Scientist: A tryptophan on one helix, flanked by nonpolar side chains with acidic residues nearby, marks this site on ribonuclease VapC from Nitrospirales. The binder is a nanobody.

The target sequence is: MPFVLDSSVAMAWVLPDEANPTLDPLCDRLTHEVAVVPPVWPLEIANVLLVAVKRGRLTAKDVRHLVTEIRALPLEIDSISTERVFDETLALAQKYHLTTYDASYLELAKRRGIPLATLDARLRQACLSAKVTFLPA

The starting nanobody is: QVQLVESGGGLVRTGGSLRLSCAASGSISGIFRTKWYRQAPGLQREWIATIRSFGSTTYASSVEGRFTGSRENEETVYLYLNNLEPEDTAVYYCEVLNLKQRASYWGQGTQVTVSS

The two are predicted to dock like this:
Amino acid sequence: MPFVLDSSVAMAWVLPDEANPTLDPLCDRLTHEVAVVPPVWPLEIANVLLVAVKRGRLTAKDVRHLVTEIRALPLEIDSISTERVFDETLALAQKYHLTTYDASYLELAKRRGIPLATLDARLRQACLSAKVTFLPA
Amino acid sequence: QVQLVESGGGLVRTGGSLRLSCAASGSISGIFRTKWYRQAPGLQREWIATIRSFGSTTYASSVEGRFTGSRENEETVYLYLNNLEPEDTAVYYCEVLNLKQRASYWGQGTQVTVSS
């Protein structure tokens, strides 16, 4: 079963100061499953890396290596997510007090009937309220 | 195709140190994650360390503070074994996750023997 991959989980796999061993089983699933992301995902990842360099957590060399690993992730970008922004995504953002970026992950998981992998507490709470399975449990 | 070779094992006295290496060969860069395991005679294989992309590491409680994992490059990972004790005697294995190939690989193992 595929799952929606939030940037918080992907970053916890790769960033040195965000290691979380409870996320290793999700990473192992990518040997035979696909992660699904909305089109904003690459921009969010790029911004996390940019901020990490500015704060001295990473060097430019580190970023080049991380980009190689991130590009190796078996991802599907869901283009339908863009079409949902002003309808369901905005409605979910309002209902659950999320940013539209976070709500795009919830909308995607809900529409596809698949779990959402996220460490964000507000997004996990929104999953509970919306009856969307979140990972890790 | 990726082949993994563990090396650096040997015979050492109690309190000694060793450096194990896990090296991938073949056309693939992009070791995403390395796990180290050990297996003493008659026991089940035990996880001891996970080394991630940029040196983020986690350890089993039995080795924390004594063992240190590090990543040398995209193809080589080290495990430094310090303050070794006889109960550390085992065959040490590395397992490498490669997400580009969507597979994990195991090495053949390297023997560590700690004498009193």

Colleague: That tryptophan is Trp13; numbering runs sequentially along each chain, with no antibody scheme. All structures and binding outcomes here come from computation, and none from measurement. Each mutant is compared with the parent sequence, meaning the best design so far. Replacements are in the nanobody, and the residues they touch are the target's.

Scientist: What happens with Lys35Gln, Phe54Asp and Ala103Leu? Phe54, in CDR2, rests against Pro16, Asp62, His65 and Leu66. Lys35 only grazes Asp24 and Asp28, as Ala103 does Thr31.

Colleague: The mutant scores far below the parent sequence and is dropped. It has no reliable placement on the target. Putting a negative charge in a partly nonpolar patch beside Asp62 is a plausible cause, though the replacements aren't separated.

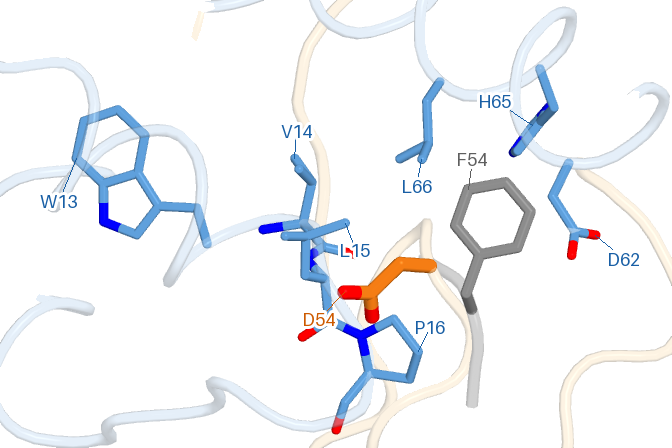
Phe54Asp is overlaid on the parent's pose near target Pro16, Asp62, His65 and Leu66, with the old side chain gray, the new one orange and target residues blue. Dashes in these pictures mark polar contacts in a single prediction; the discussion ignores those that don't recur across predictions.

Scientist: Arg52, also in CDR2, forms a salt bridge with Asp24. What does Arg52Tyr do?

Colleague: It scores about level, so the parent sequence stays. Tyrosine hydrogen-bonds to Asp24, which may compensate for the missing salt bridge.

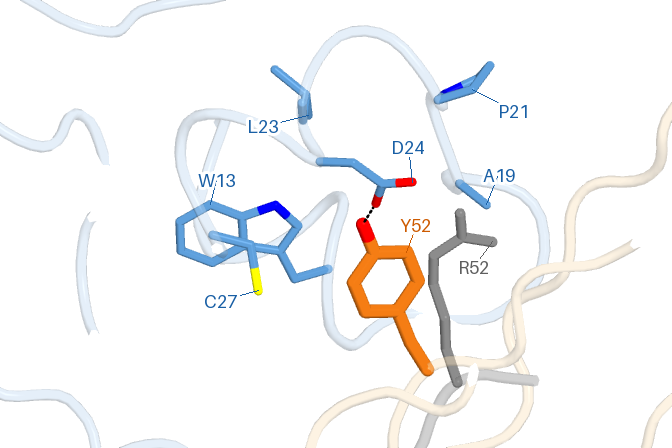
Arg52Tyr is shown with target Trp13, Ala19 and Asp24.

Scientist: And Phe54Ile, against Pro16, Asp62, His65 and Leu66?

Colleague: That is predicted to improve binding and is carried forward. Isoleucine touches the same residues, while the nanobody's Arg52 and Arg71 lose their salt bridges to Asp24 and Glu69, respectively. A smaller aliphatic side chain may fit more comfortably, but the contacts don't explain the gain.

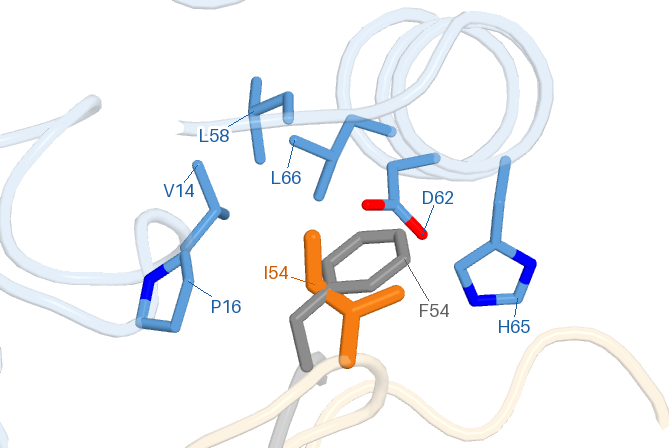
Phe54Ile appears among target Pro16, Asp62, His65 and Leu66.

Scientist: How about Phe32Leu, Arg52Thr and Arg102Met? Phe32, in CDR1, lies against Trp13, Val14, Cys27 and Glu69. Arg52 now touches Ala19 and hydrogen-bonds to Trp13's backbone. Arg102, in CDR3, bonds to the backbone of Leu30 and Glu33 and contacts Thr31 and Pro74.

Colleague: Together they are predicted to impair binding severely, and none is kept. No dependable pose emerges. With contacts altered in every CDR, the blame can't be assigned.

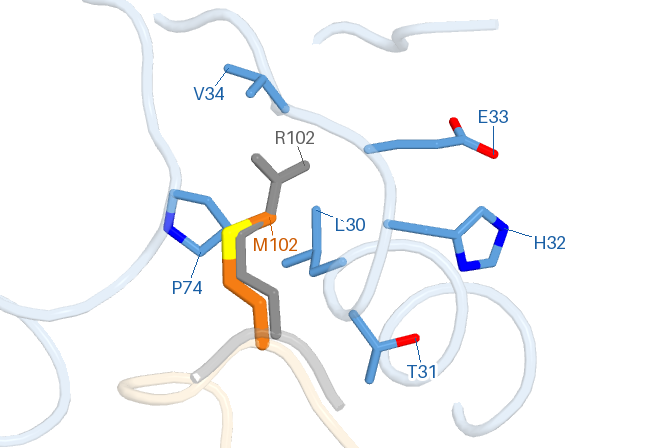
Arg102Met is drawn with target Leu30, Thr31, Glu33 and Pro74.

Scientist: Thr57, in CDR2, makes no lasting contact with the target. What about Thr57Val?

Colleague: Predicted binding hardly changes, and threonine stays. Valine finds no steady partner either, which probably explains it, although the nanobody's Ile54 loses touch with Asp62.

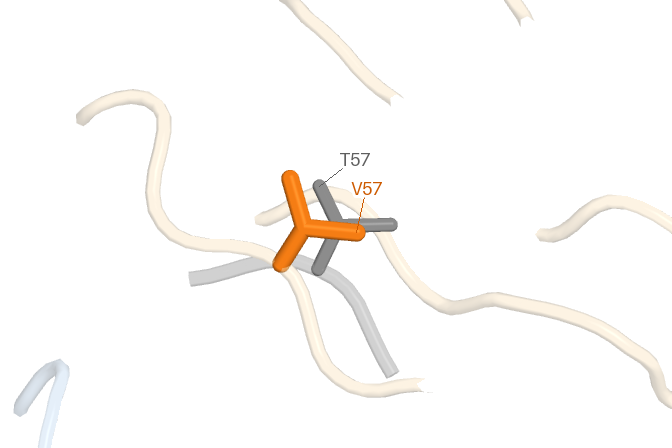
Thr57Val is shown with no target residue close enough to draw.

Scientist: What does Phe32Asn do, where the ring meets Trp13, Val14, Cys27 and Glu69?

Colleague: It scores far below the parent sequence and is discarded. Asparagine holds no steady contact, even as the nanobody's neighboring Ile31 picks up Glu69 and Leu73. A small polar amide presumably cannot cover this largely hydrophobic surface as the ring does.

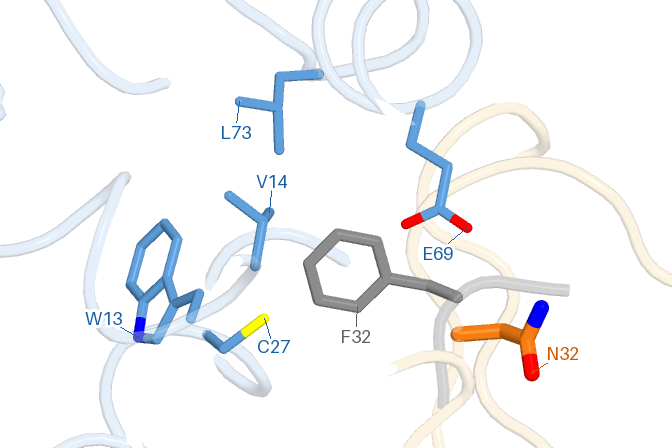
Phe32Asn appears with target Trp13, Val14, Cys27, Glu69 and Leu73.

Scientist: Take Ile54His, Ser56Thr and Lys100Ala. Ile54 spans Pro16, Asp62, His65 and Leu66, Ser56 touches Pro16 and bonds to its backbone, and Lys100 brushes Ala72.

Colleague: This mutant is predicted to impair binding and is set aside. Thr56 and Ala100 preserve the old contacts, but His54 retains only Pro16. That suggests the more polar histidine suits the patch poorly, without isolating it.

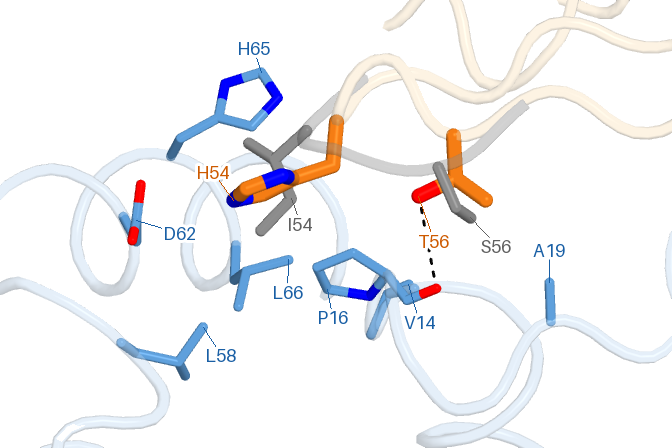
Ile54His and Ser56Thr are shown near target Pro16, Ala19, Asp62 and Leu66.

Scientist: What about Arg102Gln, where arginine bonds to the backbone of Leu30 and Glu33 and leans on Thr31 and Pro74?

Colleague: It scores on a par with the parent sequence, which is retained. Glutamine reproduces those contacts, so the positive charge seems dispensable when a long side chain can still supply the hydrogen bonds.

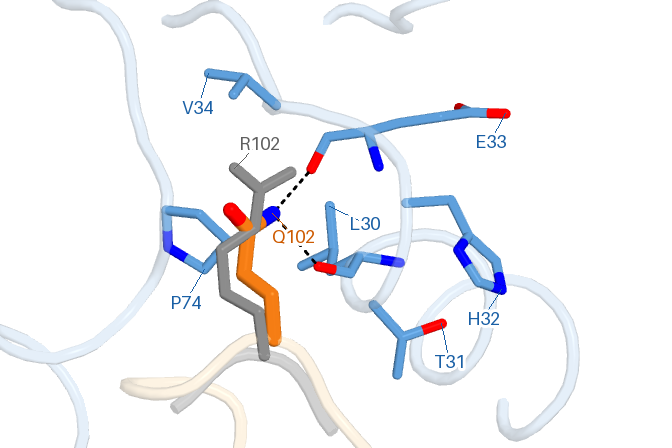
Arg102Gln is drawn beside target Leu30, Thr31, Glu33 and Pro74.

Scientist: And Arg33Met, Arg52Tyr and Ser53Met together? Arg33, in CDR1, forms a salt bridge with Asp28. Arg52 meets Ala19 and Trp13's backbone, and Ser53 hydrogen-bonds to His65 and Glu69.

Colleague: They are predicted to improve binding greatly, and this becomes the parent sequence. Met33 lies against Asp24 and Cys27. Tyr52 covers Trp13 and Ala19 and hydrogen-bonds to Asp24, while Met53 reaches Val14, Leu66 and Glu69. Elsewhere in the nanobody, Lys35 switches its salt bridge from Asp24 to Asp28, and Thr50 gains a hydrogen bond to Asp24.

The flexible methionines likely bury more nonpolar surface while both aspartates keep polar partners. Arg52Tyr alone is neutral in the starting design, so the gain may come from the methionines or from the combination.

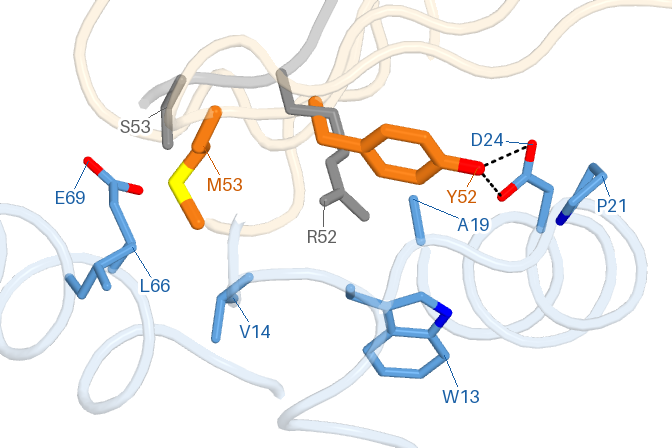
Arg52Tyr and Ser53Met appear with target Trp13, Val14, Asp24, Leu66 and Glu69.

Scientist: Thr57 still has no steady partner. How does Thr57Val fare in this background?

Colleague: It again scores about even and isn't adopted. Valine stays out of steady contact, and a new touch between the nanobody's Ile54 and target Leu58 brings no evident benefit.

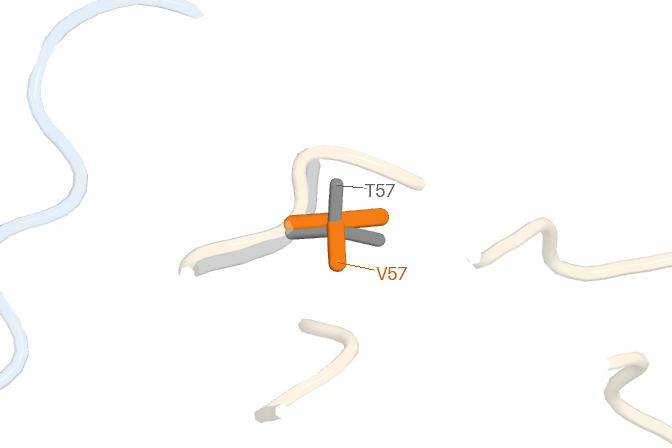
Thr57Val is pictured without target residues, none being within drawing distance.

Scientist: Ile54 now rests on Asp62 and Leu66. What does Ile54Pro do?

Colleague: It scores below the parent sequence, so isoleucine stays. Proline contacts Val14 and Pro16 instead, and the nanobody's Met53 loses Val14 and Leu66. Proline's short ring constrains the backbone, and may pull its neighbor out of place.

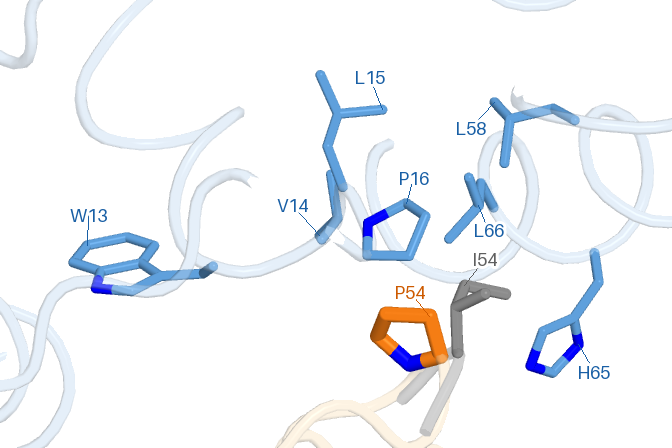
Ile54Pro is shown among target Val14, Pro16, His65 and Leu66.

Scientist: And Thr50Asp in CDR2, where threonine touches Asp24 and hydrogen-bonds to it?

Colleague: That is predicted to impair binding sharply and is dropped. The mutant has no trustworthy pose. It trades a hydrogen-bond donor for a carboxylate facing another carboxylate, so repulsion is the likely reason.

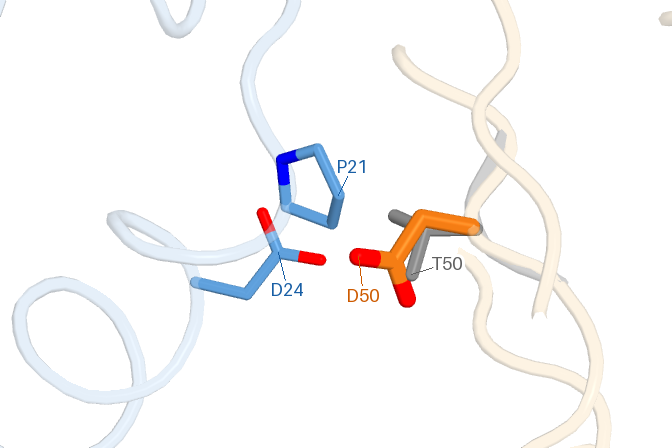
Thr50Asp is overlaid on the parent's pose beside target Pro21 and Asp24.

Scientist: What of Ile54Leu, Thr57Val and Asn98Ser? Ile54 contacts Asp62 and Leu66, while neither Thr57 nor CDR3's Asn98 has a stable partner.

Colleague: The mutant scores above the parent sequence, and all three replacements are carried forward. Leu54 keeps Asp62 and Leu66, and the other two remain without steady contacts. The nanobody's Leu97 gains Thr31, though its Tyr52 loses Trp13 and hydrogen bonds to target His65 and Glu69 disappear. Leucine's shape may fit better, but the contacts leave the cause open.

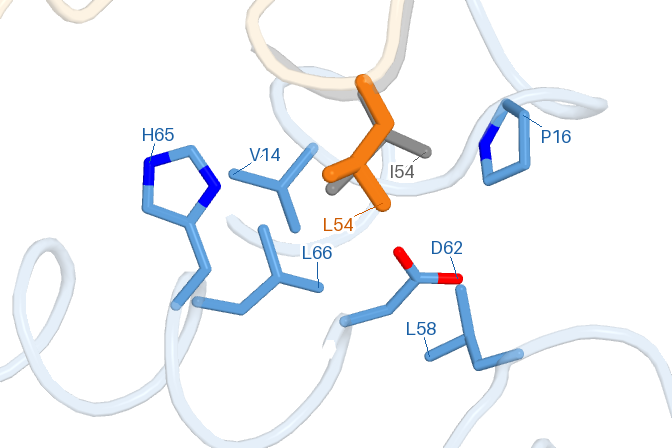
Ile54Leu appears with target Pro16, Leu58, Asp62 and Leu66.

Scientist: Consider Phe32Tyr, Leu99Arg and Arg102Asn. Phe32 touches Trp13, Val14, Cys27, Glu69 and Leu73. Leu99, in CDR3, sits against Cys27, Leu30 and Leu73, and Arg102 meets Thr31, Pro74 and Glu33's backbone.

Colleague: This scores far below the parent sequence and is discarded, with no convincing placement. Adding a hydroxyl and a charge to one hydrophobic surface probably costs a lot, since both must shed water, and asparagine may be too short. Their shares are unknown.

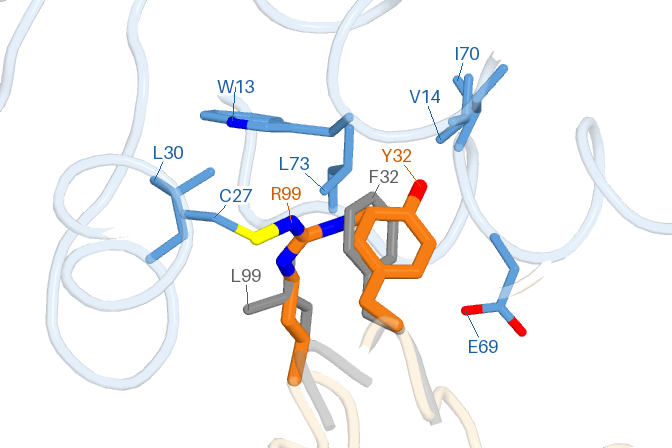
Phe32Tyr and Leu99Arg are drawn with target Trp13, Cys27, Leu30 and Leu73.

Scientist: What about Phe32His, Tyr52Arg and Thr58Arg? Phe32 covers that same surface, Tyr52 touches Ala19 and bonds to Asp24, and Thr58, in CDR2, contacts Ala19 and Pro21.

Colleague: They are predicted to impair binding heavily, leaving the parent sequence in place. His32 keeps only Cys27. Arg52 contacts Trp13 and Ala19 and forms a salt bridge with Asp24, while Arg58 retains threonine's partners. Lost hydrophobic coverage at position 32 would fit with Phe32Asn, although the arginines may contribute.

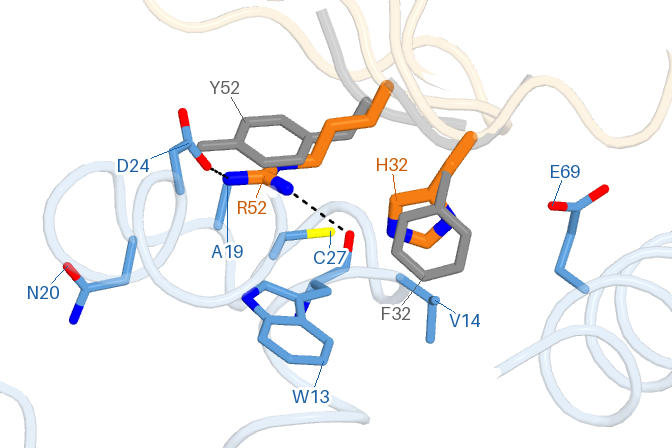
Tyr52Arg and Phe32His are shown with target Trp13, Ala19, Asp24 and Cys27.

Scientist: And Leu54Val, Ser56Thr and Arg102Asn? Leu54 meets Asp62 and Leu66, Ser56 touches Pro16, and Arg102 reaches Thr31, Pro74 and Glu33's backbone.

Colleague: The combination scores far below the parent sequence and isn't kept. Val54 touches only Pro16, Thr56 bonds to that proline's backbone, and Asn102 retains just Thr31. Shorter side chains at positions 54 and 102 may both fall short of their partners.

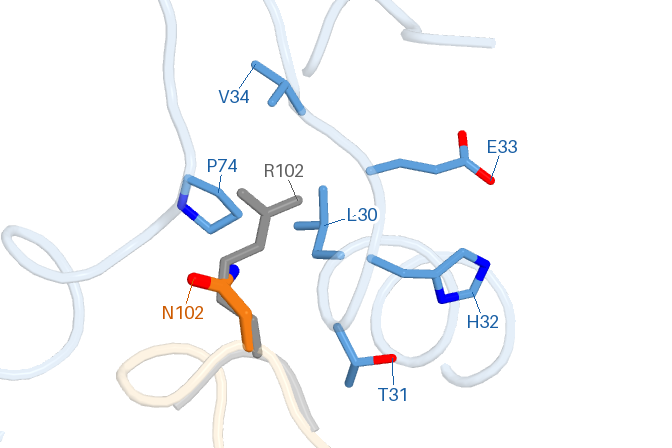
Arg102Asn appears beside target Thr31, Glu33 and Pro74.

Scientist: Tyr52Arg, Leu54Phe and Ser98Asn each restore a starting residue. Tyr52 contacts Ala19 and Asp24, Leu54 contacts Asp62 and Leu66, and Ser98 has no steady partner. What happens?

Colleague: The mutant is predicted to impair binding greatly and is set aside. Arg52 keeps Ala19 and forms a salt bridge with Asp24, Phe54 adds Leu58 to leucine's contacts, and Asn98 remains unengaged. Those contacts don't account for so large a drop, so a salt bridge or extra contact is no guarantee.

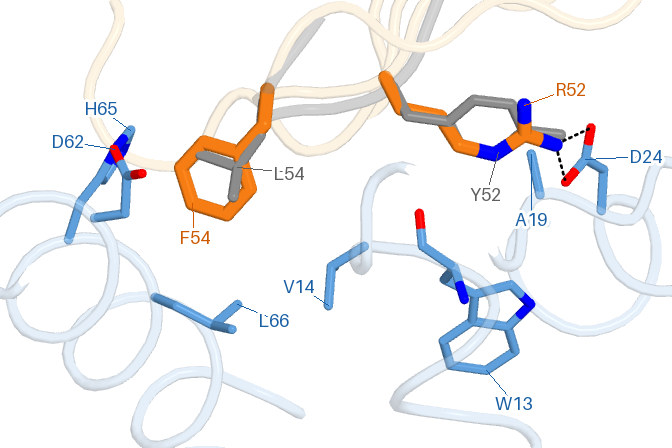
Tyr52Arg and Leu54Phe are drawn with target Ala19, Asp24, Asp62 and Leu66.

Scientist: How do Thr50Lys, Thr58His and Arg102Tyr fare? Thr50 bonds to Asp24, Thr58 lies on Ala19 and Pro21, and Arg102 meets Thr31, Pro74 and Glu33's backbone.

Colleague: They score far below the parent sequence, which stands. No reliable pose is found. Lysine could in principle pair with Asp24, but larger residues in place of both threonines may crowd the interface, and tyrosine may not reproduce arginine's backbone bond.

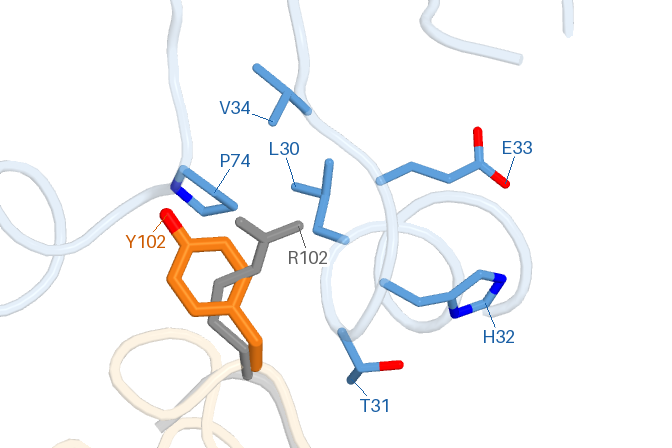
Arg102Tyr is shown near target Leu30, Thr31, Glu33 and Pro74.

Scientist: Which design is best overall?

Colleague: The one carrying Arg33Met, Arg52Tyr, Ser53Met, Phe54Leu, Thr57Val and Asn98Ser. It scores far above the start, with a confidently predicted interface.

Its sequence is: QVQLVESGGGLVRTGGSLRLSCAASGSISGIFMTKWYRQAPGLQREWIATIYMLGSVTYASSVEGRFTGSRENEETVYLYLNNLEPEDTAVYYCEVLSLKQRASYWGQGTQVTVSS

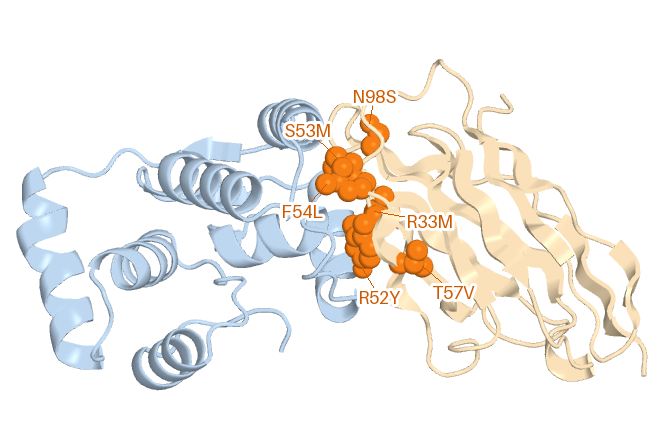
The whole final complex shows the target in pale blue and the nanobody in pale orange, with side chains that differ from the start as orange spheres.

Scientist: So what does this target want from a binder?

Colleague: The predictions favor a hydrophobic center, with the nanobody's Phe32 over target Trp13, Val14, Cys27 and Leu73, and its Leu99 alongside. At binder position 54 they favor a medium aliphatic residue, leucine or isoleucine, that reaches target Asp62 and Leu66. Methionines at 33 and 53 with tyrosine at 52 are favored as a set.

Around that center, the best-scoring nanobody offers neutral hydrogen-bond donors, Thr50 and Tyr52, to target Asp24, and Lys35 to target Asp28. Binder position 102 appears to suit a long donor, arginine or glutamine, for the backbone near target Glu33, while 57 accepts threonine or valine.

The predictions argue most directly against a small polar residue at 32, an acid at 50 and proline at 54. From combined replacements only, they also caution against a charge at 99, short or polar residues at 54, and a shortened side chain at 102.